# Designing a minibinder against cytosolic iron-sulfur assembly component 2B

Target sequence: MVGHGPGPALENANPLVFRRSGERPVTAREEDDDLPDAIDDREIFDLIRSINDPEHPLTLEELNVVEQVRVKVNDAESTVAVEFTPTIPHCSMATLIGLSIKVKLIRSLPERFKVDVHITPGTHISEHAVNKQLADKERVAAALENSHLLEVVNQCLSARS

Starting binder: DSDELKKRIKELIEYIEELIEDVEENFDGGSYLAKIVIALYKLFIDILEDLLDKDDDEEDIEDTLEFISTMADDLIAMLKRAQ

In silico complex, binder last:
């Protein structure tokens, strides 16, 4: 029976909460004083882990929406790929979450980087459609000219510490 | 076929425009959740308008229509529950 269960006020009223990982392990920087020229998965994860979920007073790391192991960086080819996992398979905020990740990385990384943001395979009912929108550079650029959408994205990107 | 899909795209745009009006009339448009819903509806309309201008394959058009229709209904339902 569709629609007969009790509906929470939020799409996911009881999300799984994950502890922040111990970050900032000692990096190779203290061993190598050559120009820091490589961006790696840790640096990318540090940029996106604190993005706020639009629905919950929690970050994407705390909800396990983003994980360091799902960040792939190829500095030689100037590519970054991030997989994100919505907390429920029918999350209606998935596009907004993906846009927030993409905007944060575009603003934070050198222009040479190609940023790919997509849903972890098998974790959302509209995976293909959402990924298509996030991959379309013209669509993303047009979305960012929309002041209503940009205001919401900027709220997700605001530091709460 | 193609003409039928374009008719469905236009019908969905009209539907979402009605949803925006409903949110603006019946909910506190200044609330954070209502702002998110309106912003997503406007994004959906932009996506649908692009479909009218492009020669996407029919399977991709169908997938996008299902995605937007499903998400649009879920968003208004979520907003009504929060009220």
């Amino acid at each position: 029976m569709v629609g007969h269960g009790p509906g929470p006020a939020l799409e996911n009223a009881n999300p799984l909460v994950f502890r922040r990982s111990g970050e900032r392990p000692v990096t190779a920087r203290e061993e190598d004083d050559d120009l820091p020229d490589a961006i790696d998965d840790r640096e990318i994860f540090d940029l996106i882990r604190s993005i706020n979920d639009p629905e919950h007073p929690l970050t994407l790391e705390e909800l396990n929406v983003v994980e360091q192991v799902r960040v792939k960086v190829n500095d030689a080819e100037s590519t970054v790929a991030v997989e994100f996992t919505p907390t429920i398979p029918h999350c209606s905020m998935a596009t907004l979450i993906g846009l927030s990740i993409k905007v944060k990385l575009i603003r934070s990384l050198p222009e040479r980087f190609k940023v790919d943001v997509h849903i972890t395979p098998g974790t959302h009912i509209s995976e293909h459609a959402v990924n298509k929108q996030l991959a379309d550079k013209e669509r993303v650029a047009a979305a960012l000219e929309n002041s209503h959408l940009l205001e919401v994205v900027n709220q997700c990107l605001s530091a709460r510490s | 076929d193609s003409d039928e899909l374009k008719k469905r795209i236009k019908e969905l745009i009209e539907y979402i425009e009605e949803l925006i009006e409903d949110v603006e009339e019946n909910f506190d448009g200044g609330s954070y959740l209502a702002k998110i819903v309106i912003a997503l509806y406007k994004l959906f309309i932009d996506i649908l308008e692009d479909l009218l201008d492009k020669d996407d394959d029919e399977e991709d058009i169908e997938d996008t229509l299902e995605f937007i229709s499903t998400m649009a209904d879920d968003l208004i339902a979520m907003l009504k529950r929060a009220q």

Every structure and every effect on binding described here was computed, not measured.

## Helix 3 and the end of helix 2

The first step, Met71→Ile + Arg81→Met, made the binder much less likely to bind, by the model. On helix 3, Ile71 rested against the target's Ser92 as methionine had, while Met81 lost the arginine's hydrogen bond to the backbone of target Pro8. Either that loss or a branched side chain fitting poorly at 71 could have been responsible.

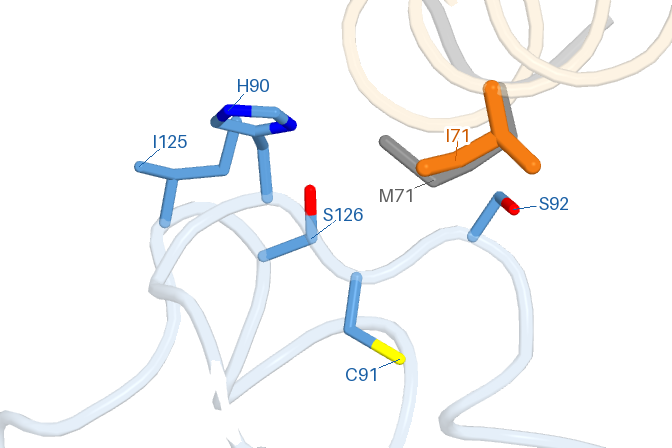
Met71→Ile near target Ser92 and Ser126, with the old side chain gray, the new one orange and target residues blue. Throughout, dashed lines are the polar contacts of just the one model drawn; the text counts only contacts that most of the models share.

Asp50→Tyr + Lys54→Tyr also sharply lowered the predicted chance of binding. Asp50, on helix 2, had formed a salt bridge with the target's Arg139, and Lys54, in the following loop, had grazed its Asp136 and Glu138. Neither tyrosine found a lasting partner, suggesting that this charged patch prefers complementary charges to rings.

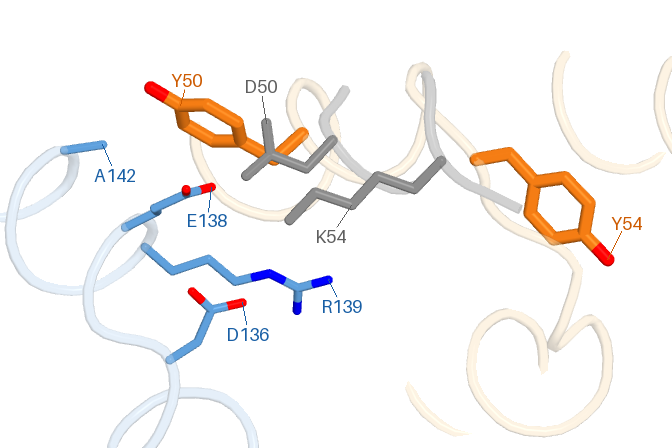
Asp50→Tyr + Lys54→Tyr beside target Asp136, Glu138 and Arg139.

With Met78→Tyr, the model judged binding less likely. The methionine, late in helix 3, had lain against target Glu11 and Met93. Tyrosine kept those neighbors, reached Ala9, Leu10 and Glu55, and hydrogen-bonded to Glu55 and the backbone of Ala9 and Glu11. The richer contacts did not explain the decline.

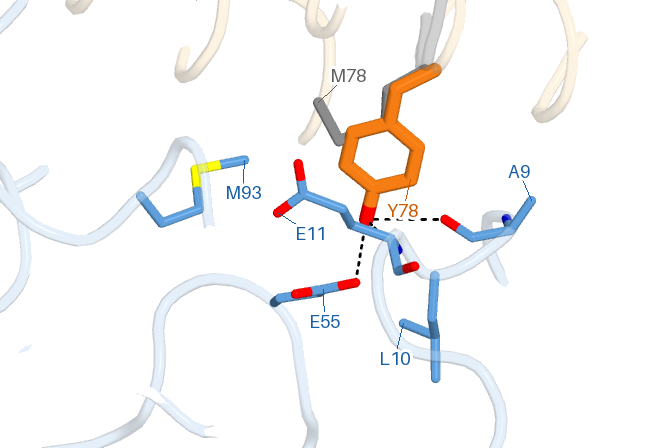
Met78→Tyr among target Ala9, Leu10, Glu11, Glu55 and Met93.

Phe67→Leu + Leu75→Val left the design far less likely to bind in the model, which could no longer place it reliably. Phe67 had covered the target's Ser126, Ala129 and Val130, and Leu75 its Ser92 and Met93. Shrinking both probably weakened the hydrophobic footing of helix 3, though their shares could not be separated.

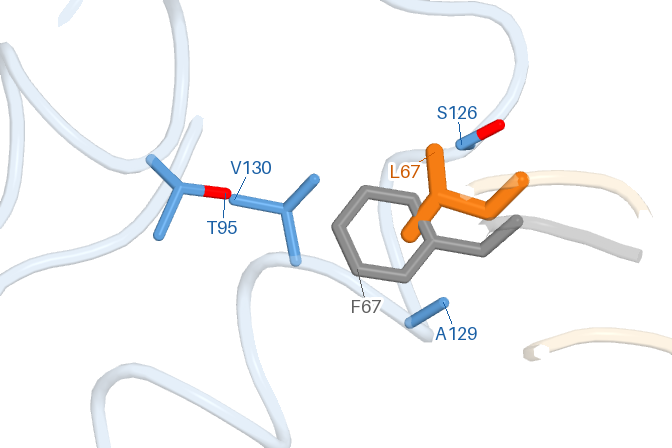
Phe67→Leu near target Ser126, Ala129 and Val130.

Asp60→Tyr reduced the modelled likelihood of binding. The ring still leaned on target Lys132, but the aspartate's salt bridge to it was gone, and packing was apparently a poor substitute. The starting design remained the current lead.

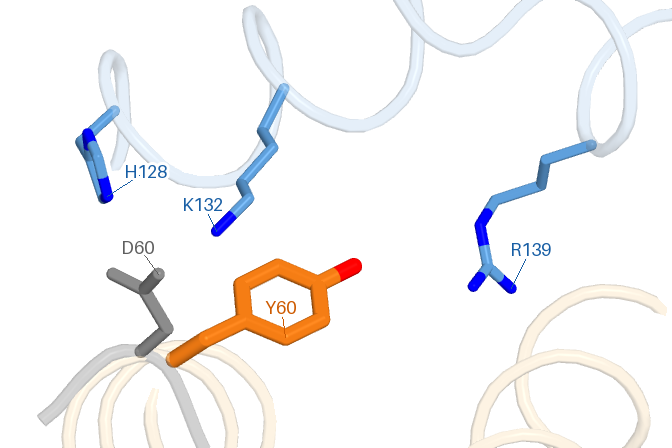
Asp60→Tyr beside target His128 and Lys132.

## Helix 2 against the target's last helix

Tyr32→Trp made binding more likely, by the model, and became the current lead. Tyrosine had touched only the target's Gln155. Tryptophan kept that contact, extended to Val152 and hydrogen-bonded to the backbone of Pro54. The indole offers both a broad face and an NH donor, which plausibly suited this spot between a helix and a loop.

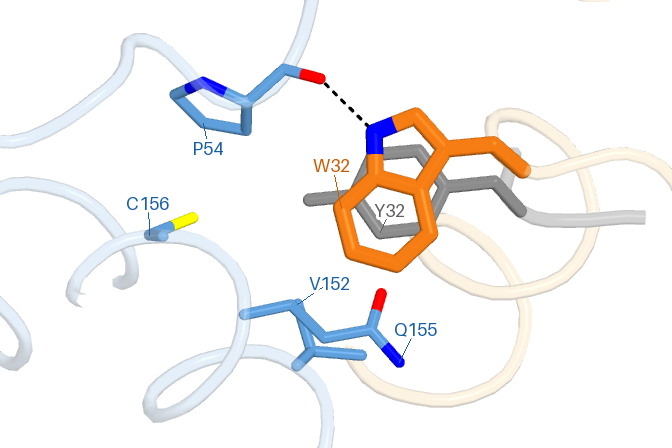
Tyr32→Trp with target Pro54, Val152 and Gln155.

After Ala39→Met, binding was predicted to be much less likely. Alanine had sat against target His148 and Leu149, and with methionine no dependable binding mode emerged. A long side chain probably had no room between the helices.

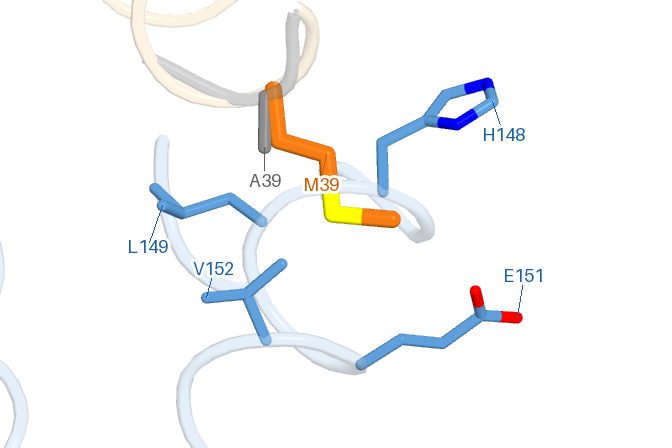
Ala39→Met, laid onto the earlier design's pose, by target His148, Leu149 and Val152.

Ile36→Val raised the predicted likelihood of binding and joined Trp32 in the current lead. Valine retained the target's Met93 and Val152 but let go of Pro54, while binder Leu75 gained contact with Met93. Removing one carbon may have let the hydrophobic surfaces settle together more comfortably.

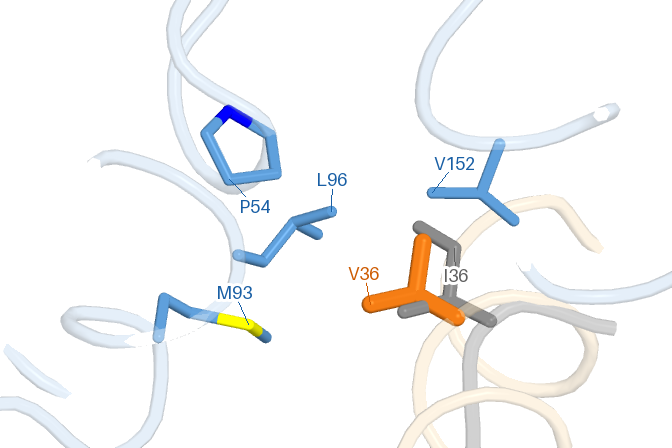
Ile36→Val among target Pro54, Met93 and Val152.

Lys42→Asn left the design about as likely to bind, by the model, and was not kept. Lysine had packed against and hydrogen-bonded to target His148, whereas asparagine merely brushed it and Asn146. Binder Leu43 picked up target Thr95. The lysine's hydrogen bond seemed dispensable.

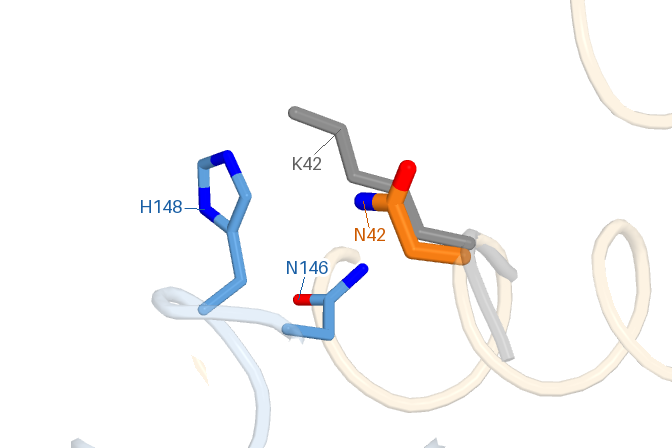
Lys42→Asn near target Asn146 and His148.

The pair Trp32→Tyr + Ala39→Leu was far less likely to bind, according to the model, and yielded no trustworthy placement. It gave up the tryptophan, which in the current lead touched target Pro54, Val152, Gln155 and Cys156, and added bulk facing His148 and Leu149. Since the starting design had docked with Tyr32, leucine was the stronger suspect.

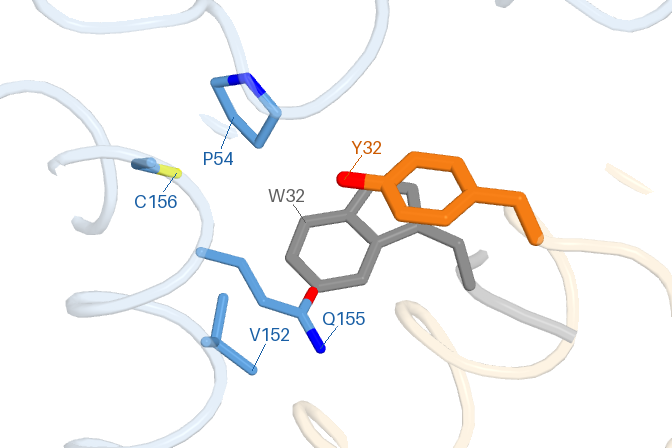
Trp32→Tyr with target Pro54, Val152, Gln155 and Cys156.

Ala39→Pro likewise made predicted binding much less likely. The binder shifted, so that proline met the target's His148, Glu151 and Val152 and left Leu149. Binder Leu40 and Leu43 found new contacts, but Trp32 lost target Val152, Val36 lost Met93, and Lys35 lost its salt bridge to Glu151. Proline lacks the backbone NH that a helix needs and may have distorted helix 2.

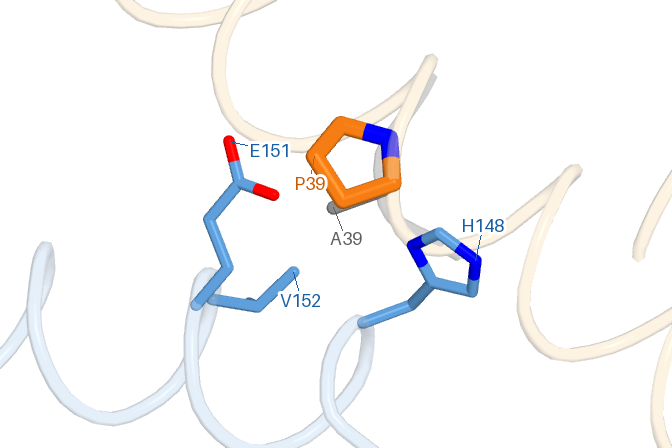
Ala39→Pro, with the old binder laid onto the new pose, near target His148, Glu151 and Val152.

For Ala39→Val, the model found binding neither more nor less likely, and alanine stayed. Valine added target Val152 to His148 and Leu149, but binder Lys42 came away from His148 and Leu43 from Leu149. A little extra bulk seemed tolerable, at the neighbors' expense.

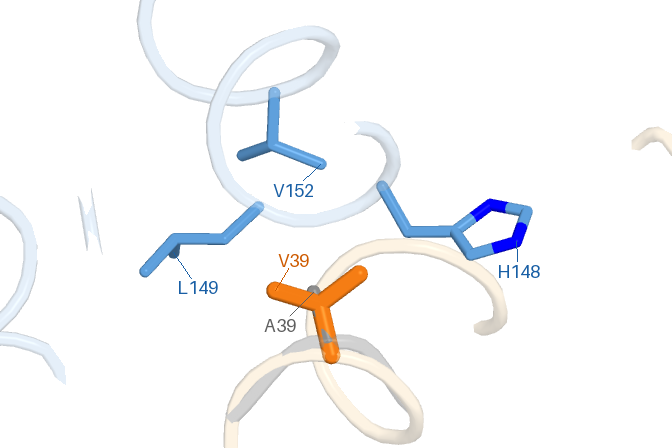
Ala39→Val against target His148, Leu149 and Val152.

Lys42→Tyr made no real difference to the predicted chance of binding and was set aside. The ring lay on target Asn146 and His148 without the lysine's hydrogen bond. Binder Ile38 gained His148, while Met71 lost a contact it had by then with target His124. Position 42 appeared to accept quite different side chains.

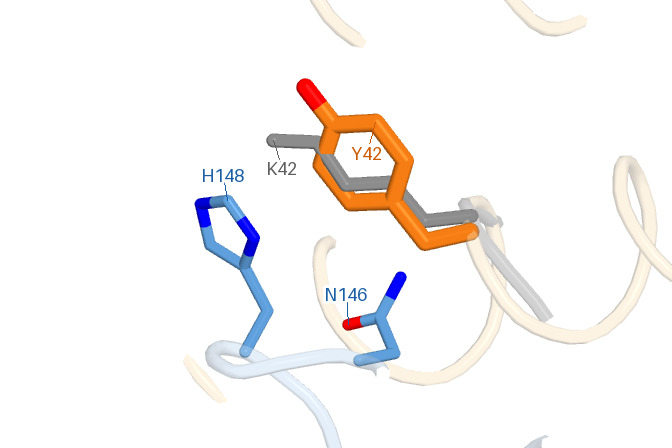
Lys42→Tyr beside target Asn146 and His148.

With Ala39→Gly, the design became much less likely to bind, by the model. Glycine only skimmed target Asn146, His148 and Leu149, and on helix 3, Met71 lost target His124 and Leu75 lost Met93. Alanine's methyl group probably both filled a small space and steadied the helix.

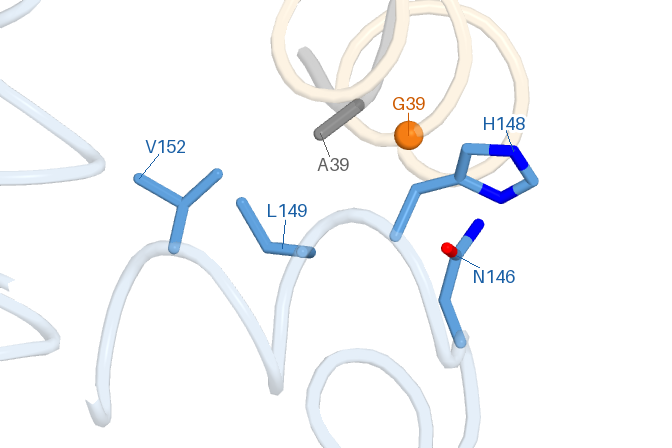
Ala39→Gly near target Asn146, His148 and Leu149.

## Around the target's Ser92 and the interface rim

Met71→Ala was predicted to be more likely to bind and became the current lead. Methionine had touched target Ser92 and His124, while alanine kept only Ser92. Binder Phe67 traded target Ala129 for His124, and Leu40 gained Met93 and Leu96. The smaller side chain may have let the binder seat more closely, a reading consistent with the earlier result for the pair containing Ile71.

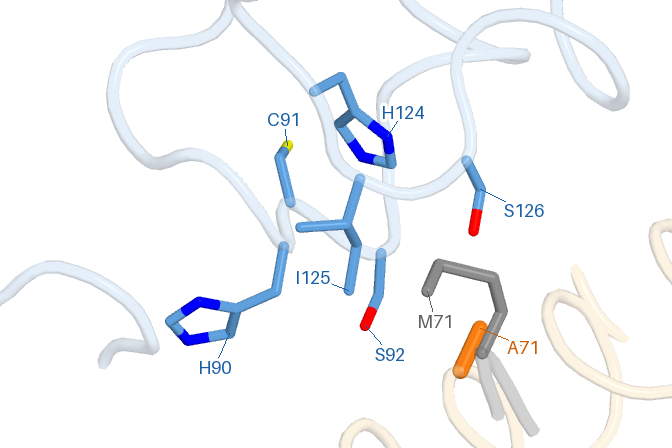
Met71→Ala near target Ser92, His124 and Ser126.

Lys42→Glu + Met78→Lys improved the modelled odds of binding, and both changes were kept. Glu42 preserved the packing and hydrogen bonding with target His148 and added a hydrogen bond to Asn146. Lys78 exchanged the methionine's contact with target Met93 for a salt bridge to Glu55. Binder Asp74 also began to touch and hydrogen-bond to target Ser92. Both new charges had suitable partners, but neither was tested alone.

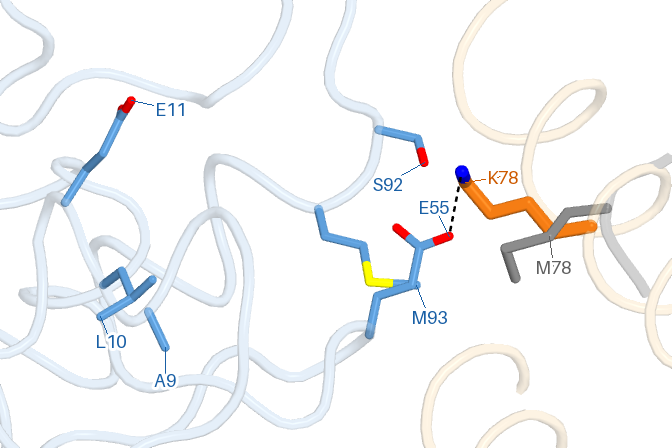
Met78→Lys near target Glu11, Glu55 and Met93.

## The whole interface

That design was the best of the run, with a confidently predicted interface, and by the model it was far more likely to bind than the start. It carried Tyr32→Trp + Ile36→Val + Lys42→Glu + Met71→Ala + Met78→Lys.

Final binder: DSDELKKRIKELIEYIEELIEDVEENFDGGSWLAKVVIALYELFIDILEDLLDKDDDEEDIEDTLEFISTAADDLIAKLKRAQ

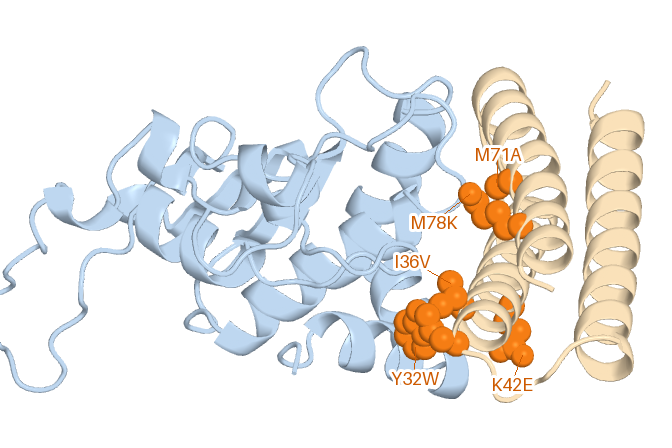
The final complex, with the target pale blue, the binder pale orange and side chains that differ from the start as orange spheres.

The predictions favored a closely fitted hydrophobic center. Binder Val36, Leu40, Leu43 and Leu75 covered the target's Met93, Thr95, Leu96, Leu149 and Val152. On either side sat large aromatics: Trp32, hydrogen-bonded to the target's Pro54 backbone, and Phe67, against its His124, Ser126 and Val130. Small side chains were preferred between them, with alanine at 71 and alanine or valine at 39.

At the rim, the model favored complementary charges, pairing binder Lys35 with target Glu151, Asp50 with Arg139, Lys54 with Asp136, Asp60 with Lys132 and Lys78 with Glu55. Not all of these were tested individually. Position 42 was permissive, with glutamate offering hydrogen bonds to target Asn146 and His148.

The predictions argued against long side chains, proline or glycine at binder position 39, against shrinking Phe67 and Leu75 together, and against tyrosine at 60, at 78, or at 50 and 54 jointly. Good fit and matched charges counted for more in the model than simply touching more of the target.